# Designing a minibinder for the strands of a CsgH-like protein

How does a small protein grip a surface with so little grease on it? The site considered here, on a CsgH-like domain-containing protein from Burkholderia, is mostly β-strand. Small residues such as serine and alanine lie among positively charged arginines and lysine, with only scattered hydrophobic side chains. Water already serves the polar groups well, so a binder has to offer something in exchange for displacing it.

The target sequence, which may be one domain of the full protein: MVGIHDLNAYFDIAASAGGVNIVPHVQAAAPVDVSYSLRITKTGGAGSASLTRSGESRLAGGEDRPLATMRLSVDSGDICKATLVLHVNGEHAEYSVDCNPQRASN

The starting minibinder, 81 residues long: MKGLRVTFEAEPEVRRYFEQFSNEELDRIFRALFAQPGIDDFDLPEGEEEVVELAMPDEDGRIVHMTFTFTPDPDAEIVFQ

This is the structural model for those sequences.
């Protein structure tokens, strides 16, 4: 039985004109059905926004799949967080990353 | 938003304000609201759902909360809740 440990995930975060492109990727070692929830939150002086994309996907063994392409504007003072939760056969894993590439060096 | 069912949730006062507009007008207004945080049109495959939550100050500085739920539906119109 394929479990959550047969999956891996990472984010491709790229700066764009005035914003950021966020592409979560899921890698599967064997064929598997996954449920996912992707949440991106931005908090800043102009207000806040939250985007949540959810769905189910059938992955082939050895596949590296981009789940979504999300774009937001960000300023250097904004806090941006991307969180991906994957579910397989009653198990789950969470992956998080800072998605503001314009932040001052920390 | 072509090909998407849009469910809009907000406080009753905010909801009533938007209910006066046609679907074409709402499409323009909502696109303008999403443009502020840089949210572009969605390519949302069948079987997926996207939720956008906005918390924005109004002209009096009060925070207005709006929630949009998008699901694929080629014949869908905007729905208020």
């Amino acid at each position: 039985m394929v479990g959550i440990h047969d999956l891996n995930a990472y984010f491709d975060i790229a700066a764009s004109a005035g914003g950021v492109n966020i592409v979560p990727h899921v890698q599967a070692a064997a064929p598997v059905d996954v449920s996912y929830s992707l949440r991106i939150t931005k908090t800043g002086g102009a207000g806040s926004a939250s985007l949540t994309r959810s769905g189910e996907s059938r992955l082939a063994g050895g596949e590296d799949r981009p789940l979504a392409t999300m774009r937001l504007s960000v300023d250097s003072g904004d806090i941006c967080k991307a969180t991906l939760v994957l579910h397989v056969n009653g198990e789950h894993a969470e992956y998080s990353v800072d998605c503001n590439p314009q932040r001052a060096s920390n | 938003m072509k090909g998407l069912r849009v469910t809009f949730e907000a406080e009753p006062e905010v909801r009533r304000y938007f209910e006066q507009f046609s679907n074409e007008e709402l499409d323009r207004i909502f696109r303008a609201l999403f443009a502020q945080p840089g949210i572009d049109d969605f390519d949302l495959p069948e079987g997926e759902e996207e939720v956008v939550e906005l918390a924005m100050p109004d002209e009096d500085g009060r925070i207005v909360h709006m929630t949009f739920t998008f699901t694929p539906d080629p014949d869908a119109e905007i729905v208020f809740q």

All structures and binding outcomes here are computed, and none has been checked by experiment.

In the starting model, the binder's second strand pairs with the target strand running from Ser48 to Ser54. The binder's second helix and the following loop reach target residues including Ala49, Leu51, Arg53 and Ser73. Each candidate is made from the best design so far, called the baseline, and compared with it.

## 1. P37F

With P37F, predicted binding is far stronger. Pro37, at the end of the binder's second helix, rests against target Ala49 and hydrogen bonds through its backbone to target Ser73. Phe37 spreads across target Gly47, Ser48 and Ala49, and its backbone bonds to target Lys42, while binder Gly38 takes over the link to Ser73. These small target residues plausibly leave a shallow surface that a flat ring covers well. The candidate becomes the baseline.

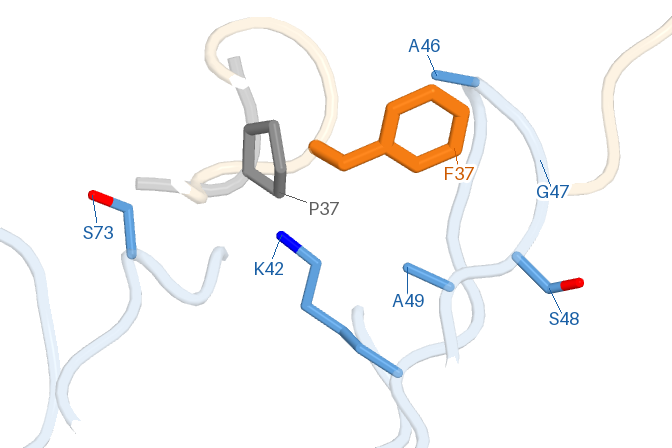
P37F, with the old side chain in gray, the new one in orange, and target residues including Lys42, Gly47, Ala49 and Ser73 in blue. The close-ups each come from a single predicted structure, whose polar contacts are dashed; only those that persist from model to model count as bonds in the text.

## 2. F37N

The modelled interface deteriorates with F37N. Asn37 keeps the backbone bond to target Lys42 and still meets Ala49, but leaves the target's Gly47 and Ser48 uncovered. A small polar amide seems a poor substitute for a broad nonpolar ring, and Phe37 stays.

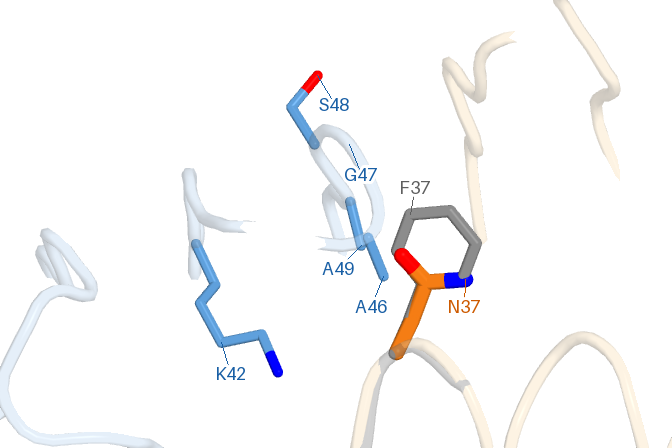
F37N beside target Lys42 and the stretch from Ala46 to Ala49.

## 3. D40H, D43E and V52K

Together, D40H, D43E and V52K come out ahead in the prediction. In the binder's loop, Asp40 has no steady partner in the baseline, whereas His40 grazes target Ser73. Glu43 preserves a backbone bond to target Arg53, and on the strand Lys52 lies against target Leu51 as valine did.

Elsewhere, binder Asp41 gains a salt bridge to target Arg71, and binder Glu50 settles against Arg53. These adjustments may explain the gain, but no single substitution can be credited. All three enter the baseline.

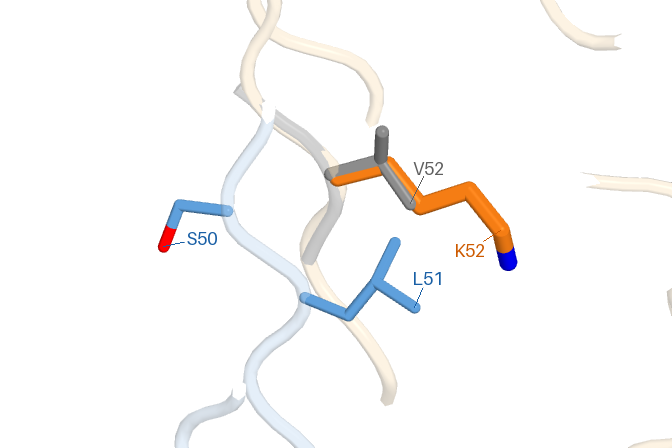
V52K next to target Ser50 and Leu51.

## 4. G38T

G38T makes the design far less likely to bind, by the model. Gly38 opens the binder's loop and shares a backbone hydrogen bond with target Ser73. The threonine variant cannot be placed reliably on the target, so its contacts are unknown. A branched side chain may crowd this spot or restrict the turn out of the helix.

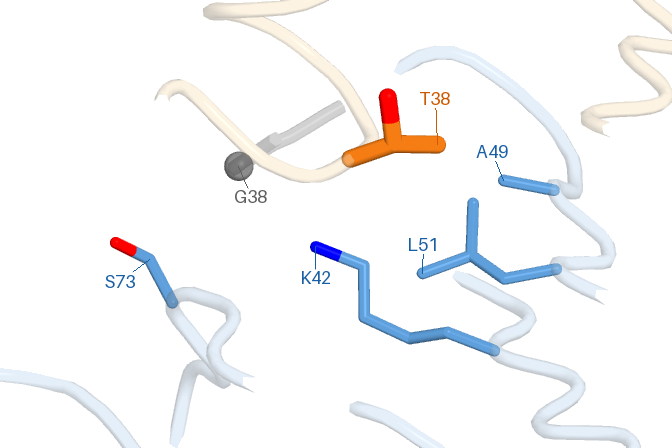
G38T laid onto the baseline's pose, near target Lys42, Ala49, Leu51 and Ser73.

## 5. P45D

P45D leaves predicted binding about the same. Pro45, in the binder's loop, only brushes target Arg53, and aspartate finds no lasting partner despite its complementary charge. Binder His40 gains a hydrogen bond to target Ser73, while binder Glu53 loses its salt bridge to target Arg39. The baseline keeps proline.

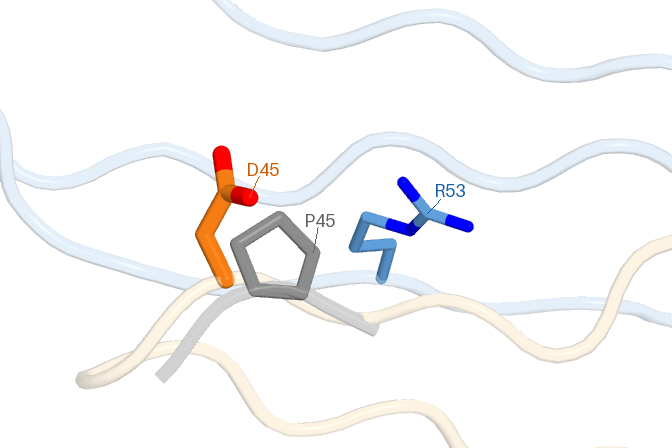
P45D and target Arg53.

## 6. E48S

The prediction hardly moves with E48S. Glu48, at the end of the binder's loop, hydrogen bonds to target Tyr36 and lies against target Arg53 in a salt bridge. Serine makes only glancing contact there. The glutamate's interactions may repay little more than the cost of taking it out of water. The substitution is not adopted.

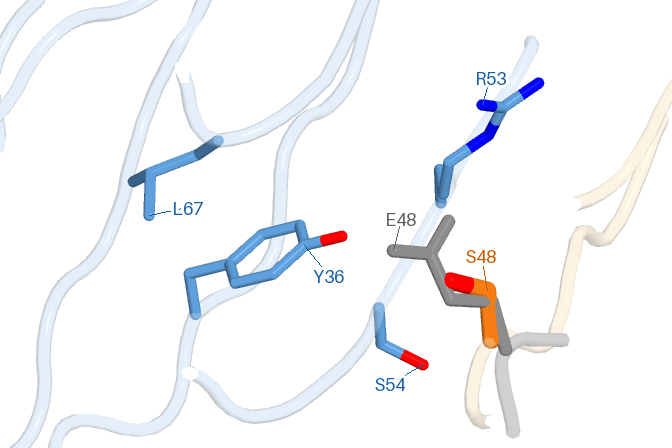
E48S among target Tyr36, Arg53, Ser54 and Leu67.

## 7. P45G

P45G is computed to be roughly neutral. The light touch on target Arg53 disappears, and binder His40 again bonds to target Ser73. Rigid proline, charged aspartate and flexible glycine fare alike, suggesting that the interface asks little of this loop position. The baseline stands.

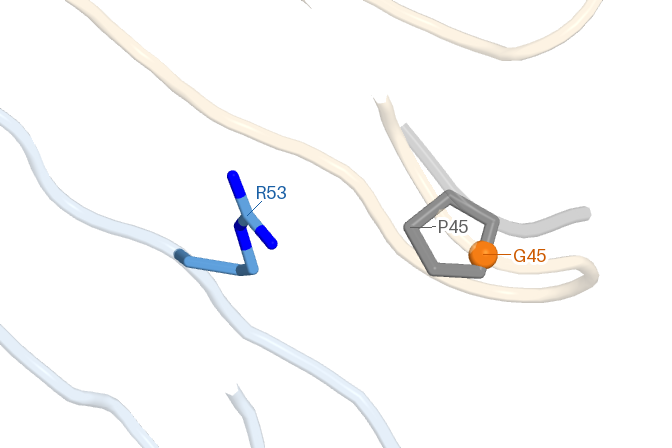
P45G shown with target Arg53.

## 8. G38N

Predicted binding is much weaker with G38N. Asn38 retains the backbone hydrogen bond to target Ser73 and even adds packing against it, so the contacts do not explain the loss. As with threonine, the inference is that a side chain strains a closely fitted turn. Glycine stays.

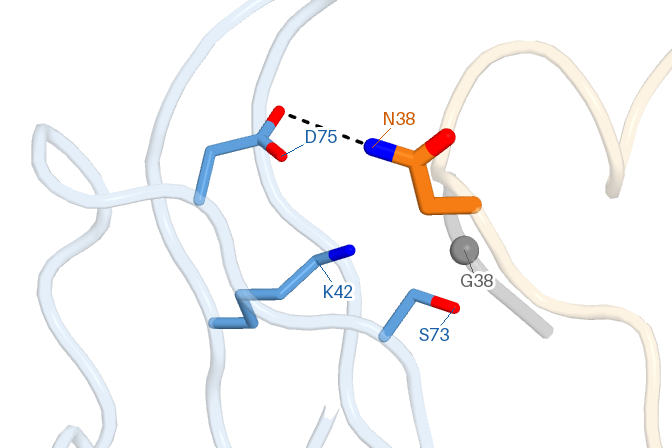
G38N near target Lys42, Ser73 and Asp75.

## 9. E43A

E43A comes out about level in the prediction. This binder loop residue bonds to target Arg53 through its backbone, which alanine can do just as glutamate does. The acidic side chain appears dispensable, though removing it brings no advantage and the baseline is unchanged.

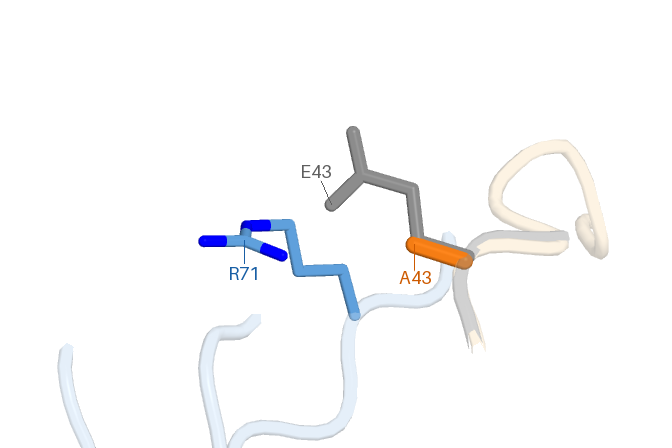
E43A shown with target Arg71.

## 10. E53Q

With E53Q, the design is about as likely to bind, by the model. Glutamine preserves the binder strand's backbone pairing with target Ser50 but, being neutral, gives up the salt bridge to target Arg39. That bridge seems to contribute little, consistent with its loss in the P45D candidate. Glu53 remains.

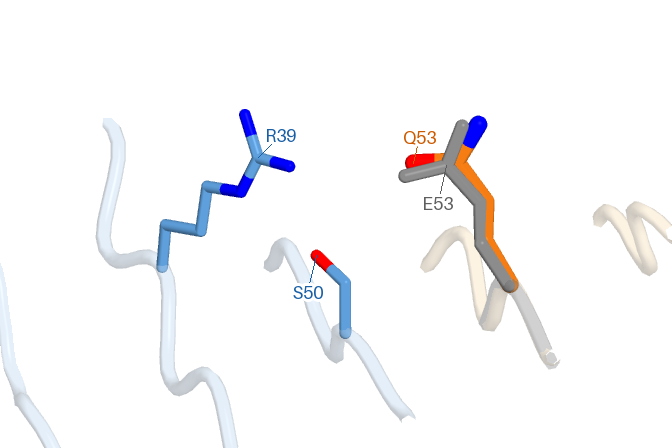
E53Q opposite target Arg39 and Ser50.

## 11. H40N, V51S and K52V

The combination of H40N, V51S and K52V is computed to be unfavorable. Binder Asn40 skims target Ser73 much as histidine does, and binder Ser51 maintains the backbone bond to target Thr52. Val52 only just reaches target Ser50 and Leu51, whereas lysine rests against Leu51. Looser packing could matter, as could serine's lower preference for strands, but the effects cannot be separated. None is kept.

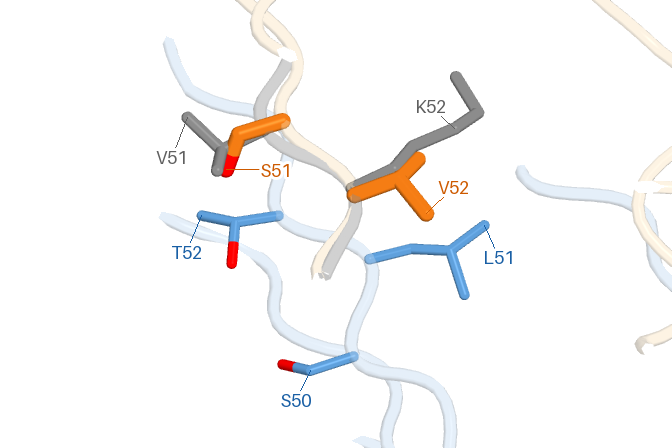
V51S and K52V across from target Ser50, Leu51 and Thr52.

## 12. F37I, G38S and E53Y

F37I, G38S and E53Y together fall far behind in the prediction. No trustworthy bound arrangement emerges, so the fate of the baseline's contacts is unknown, including those of Phe37, which now covers target Ala46 through Ala49. Earlier candidates make the loss of the ring and the glycine plausible causes, without isolating either or clearing the tyrosine. The baseline holds.

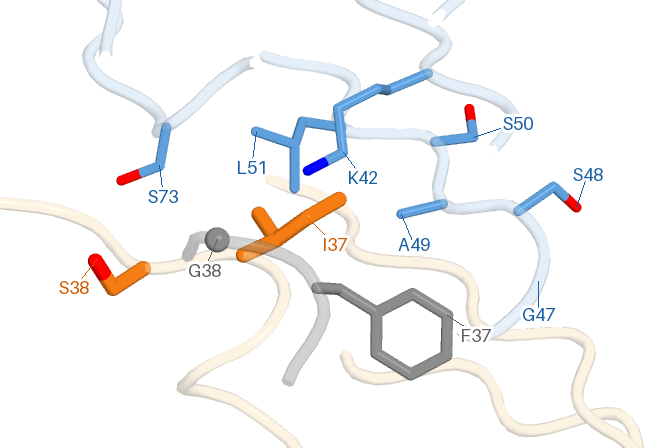
F37I and G38S laid onto the baseline's pose, with target Lys42, Gly47 through Leu51, and Ser73.

## 13. E43D

E43D, a return to the starting residue, makes no appreciable difference to predicted binding. The backbone bond to target Arg53 persists, as it does with alanine. This suggests that the gain in candidate 3 comes from D40H, V52K or both. Glu43 stays in the baseline.

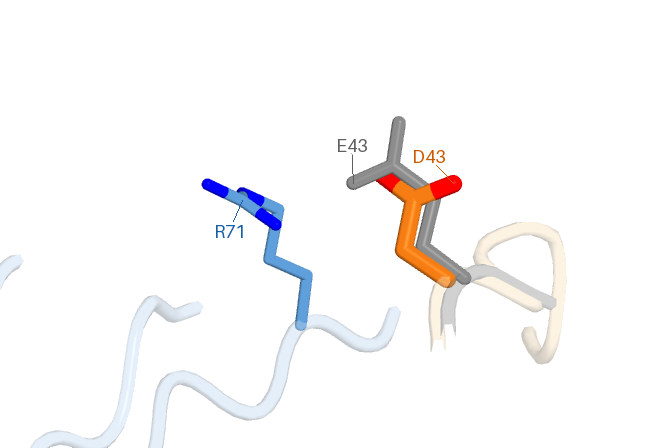
E43D shown with target Arg71.

## 14. L44F

L44F weakens predicted binding. Both leucine and phenylalanine at this binder loop position lean on target Arg53, but with the ring present, binder Glu50 no longer packs against that arginine. The bulkier residue may disturb how its neighbors fit, and it is not retained.

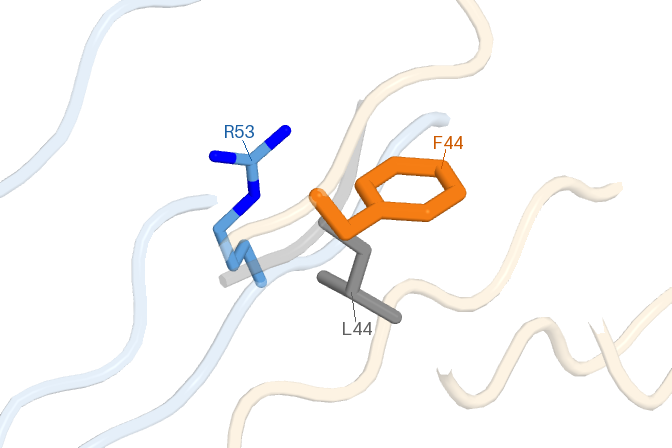
L44F beside target Arg53.

## 15. L44W

With L44W, the modelled interface deteriorates. Trp44 still lies against target Arg53, and binder His40 gains a hydrogen bond to target Ser73, but binder Glu48 loses its salt bridge to Arg53. Since E48S sheds that bridge without penalty, an awkward fit for large rings better accounts for both aromatic substitutions. Leucine stays.

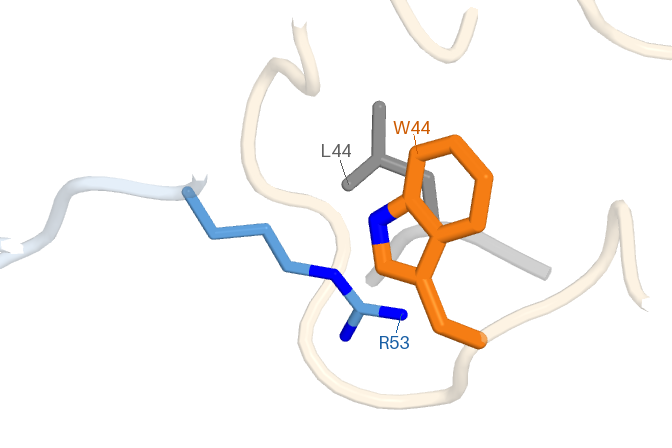
L44W beside target Arg53.

## 16. E48Y, V51A and E53N

A candidate carrying E48Y, V51A and E53N is less likely to bind, by the model. Binder Tyr48 trades glutamate's polar bonds for packing against target Tyr36, Arg53 and Gly55. Binder Ala51 and Asn53 keep their backbone pairing, the bridge to target Arg39 goes, and binder His40 bonds to target Ser73.

As in candidate 11, a setback accompanies the loss of strand-favoring Val51, although neither candidate tests that change alone. The baseline is retained.

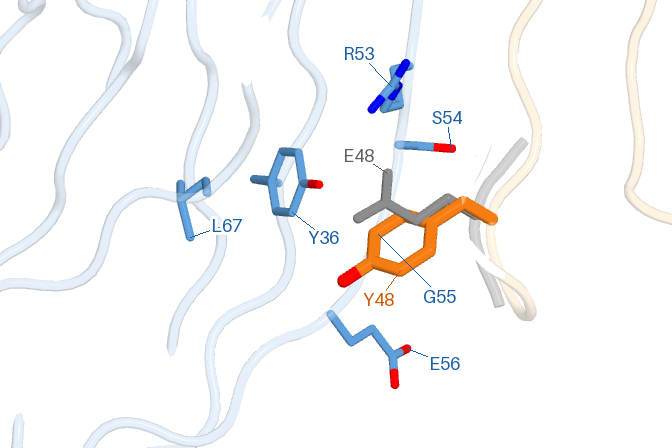
E48Y among target residues including Tyr36, Arg53 and Gly55.

## 17. I39L, D41E and E50Q

Predicted binding is far weaker after I39L, D41E and E50Q. Each looks conservative, yet each position loses an interaction. Binder Ile39 sits against target Leu51, while leucine merely grazes target Ala49 and Ser50. The longer Glu41 fails to reproduce Asp41's salt bridge to target Arg71, and Gln50 stays against target Arg53 without the charge pairing. Any of these losses could contribute, and none of the substitutions is carried forward.

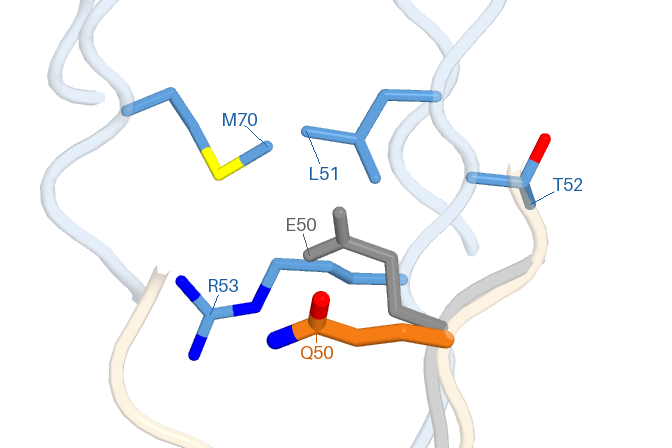
E50Q with target Leu51, Thr52, Arg53 and Met70.

## 18. A55R

The modelled interface is about as good with A55R as without it. This binder strand position pairs with target Ser48 through the backbone, and the long arginine side chain adds no contact. Binder Glu53 loses its bridge to target Arg39, again without evident cost. Alanine remains.

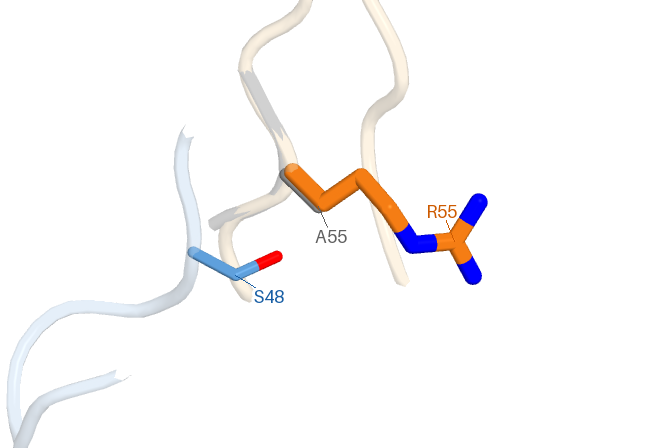
A55R opposite target Ser48.

## 19. G38H

G38H is computed to be strongly unfavorable. His38 presses against target Ser73 but loses glycine's backbone hydrogen bond to it. Asparagine keeps that bond and also does very poorly, so the shared problem is more likely the space or backbone geometry that a side chain demands. Gly38 is kept.

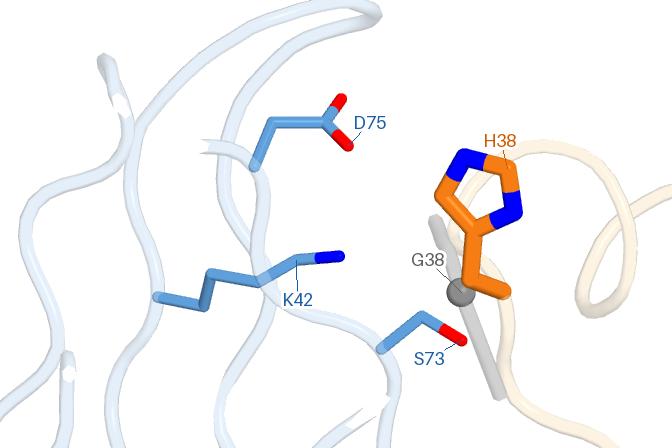
G38H near target Lys42, Ser73 and Asp75.

## The resulting design

The best design is candidate 3, which carries P37F, D40H, D43E and V52K. Its predicted binding is far stronger than that of the starting design, and its interface is modelled with confidence.

Its sequence: MKGLRVTFEAEPEVRRYFEQFSNEELDRIFRALFAQFGIHDFELPEGEEEVKELAMPDEDGRIVHMTFTFTPDPDAEIVFQ

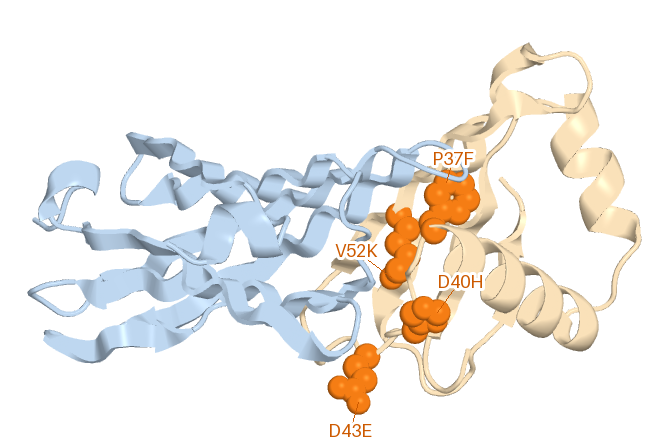
The final complex, with the target in pale blue, the binder in pale orange and the side chains that differ from the start as orange spheres.

## What this target wants from a binder

The predictions favor a paired strand supported by a closely fitted helix end and loop. Binder residues 49, 51, 53 and 55 form backbone hydrogen bonds to target Ser54, Thr52, Ser50 and Ser48, respectively. The clearest side-chain gain comes from phenylalanine at binder position 37, where a broad nonpolar ring covers the target's small residues from Ala46 to Ala49. Position 38 calls for glycine, since every replacement tried brings a large predicted loss. At position 44, leucine suits target Arg53 better than phenylalanine or tryptophan does.

Grouped substitutions give less certain support for keeping binder Ile39 and Lys52 against target Leu51, a strand-favoring valine at binder position 51, and the binder's acidic Asp41 and Glu50 opposite target Arg71 and Arg53. Other charge pairs seem optional: the binder's Glu48 and Glu53 can each lose their salt bridge with little computed effect. Binder positions 43, 45 and 55 also tolerate the replacements tried.

By these predictions, the changes to avoid are adding a side chain at binder position 38, giving up the ring at 37, placing a bulky aromatic at 44, and disturbing the contacts of 39, 41 and 50 together.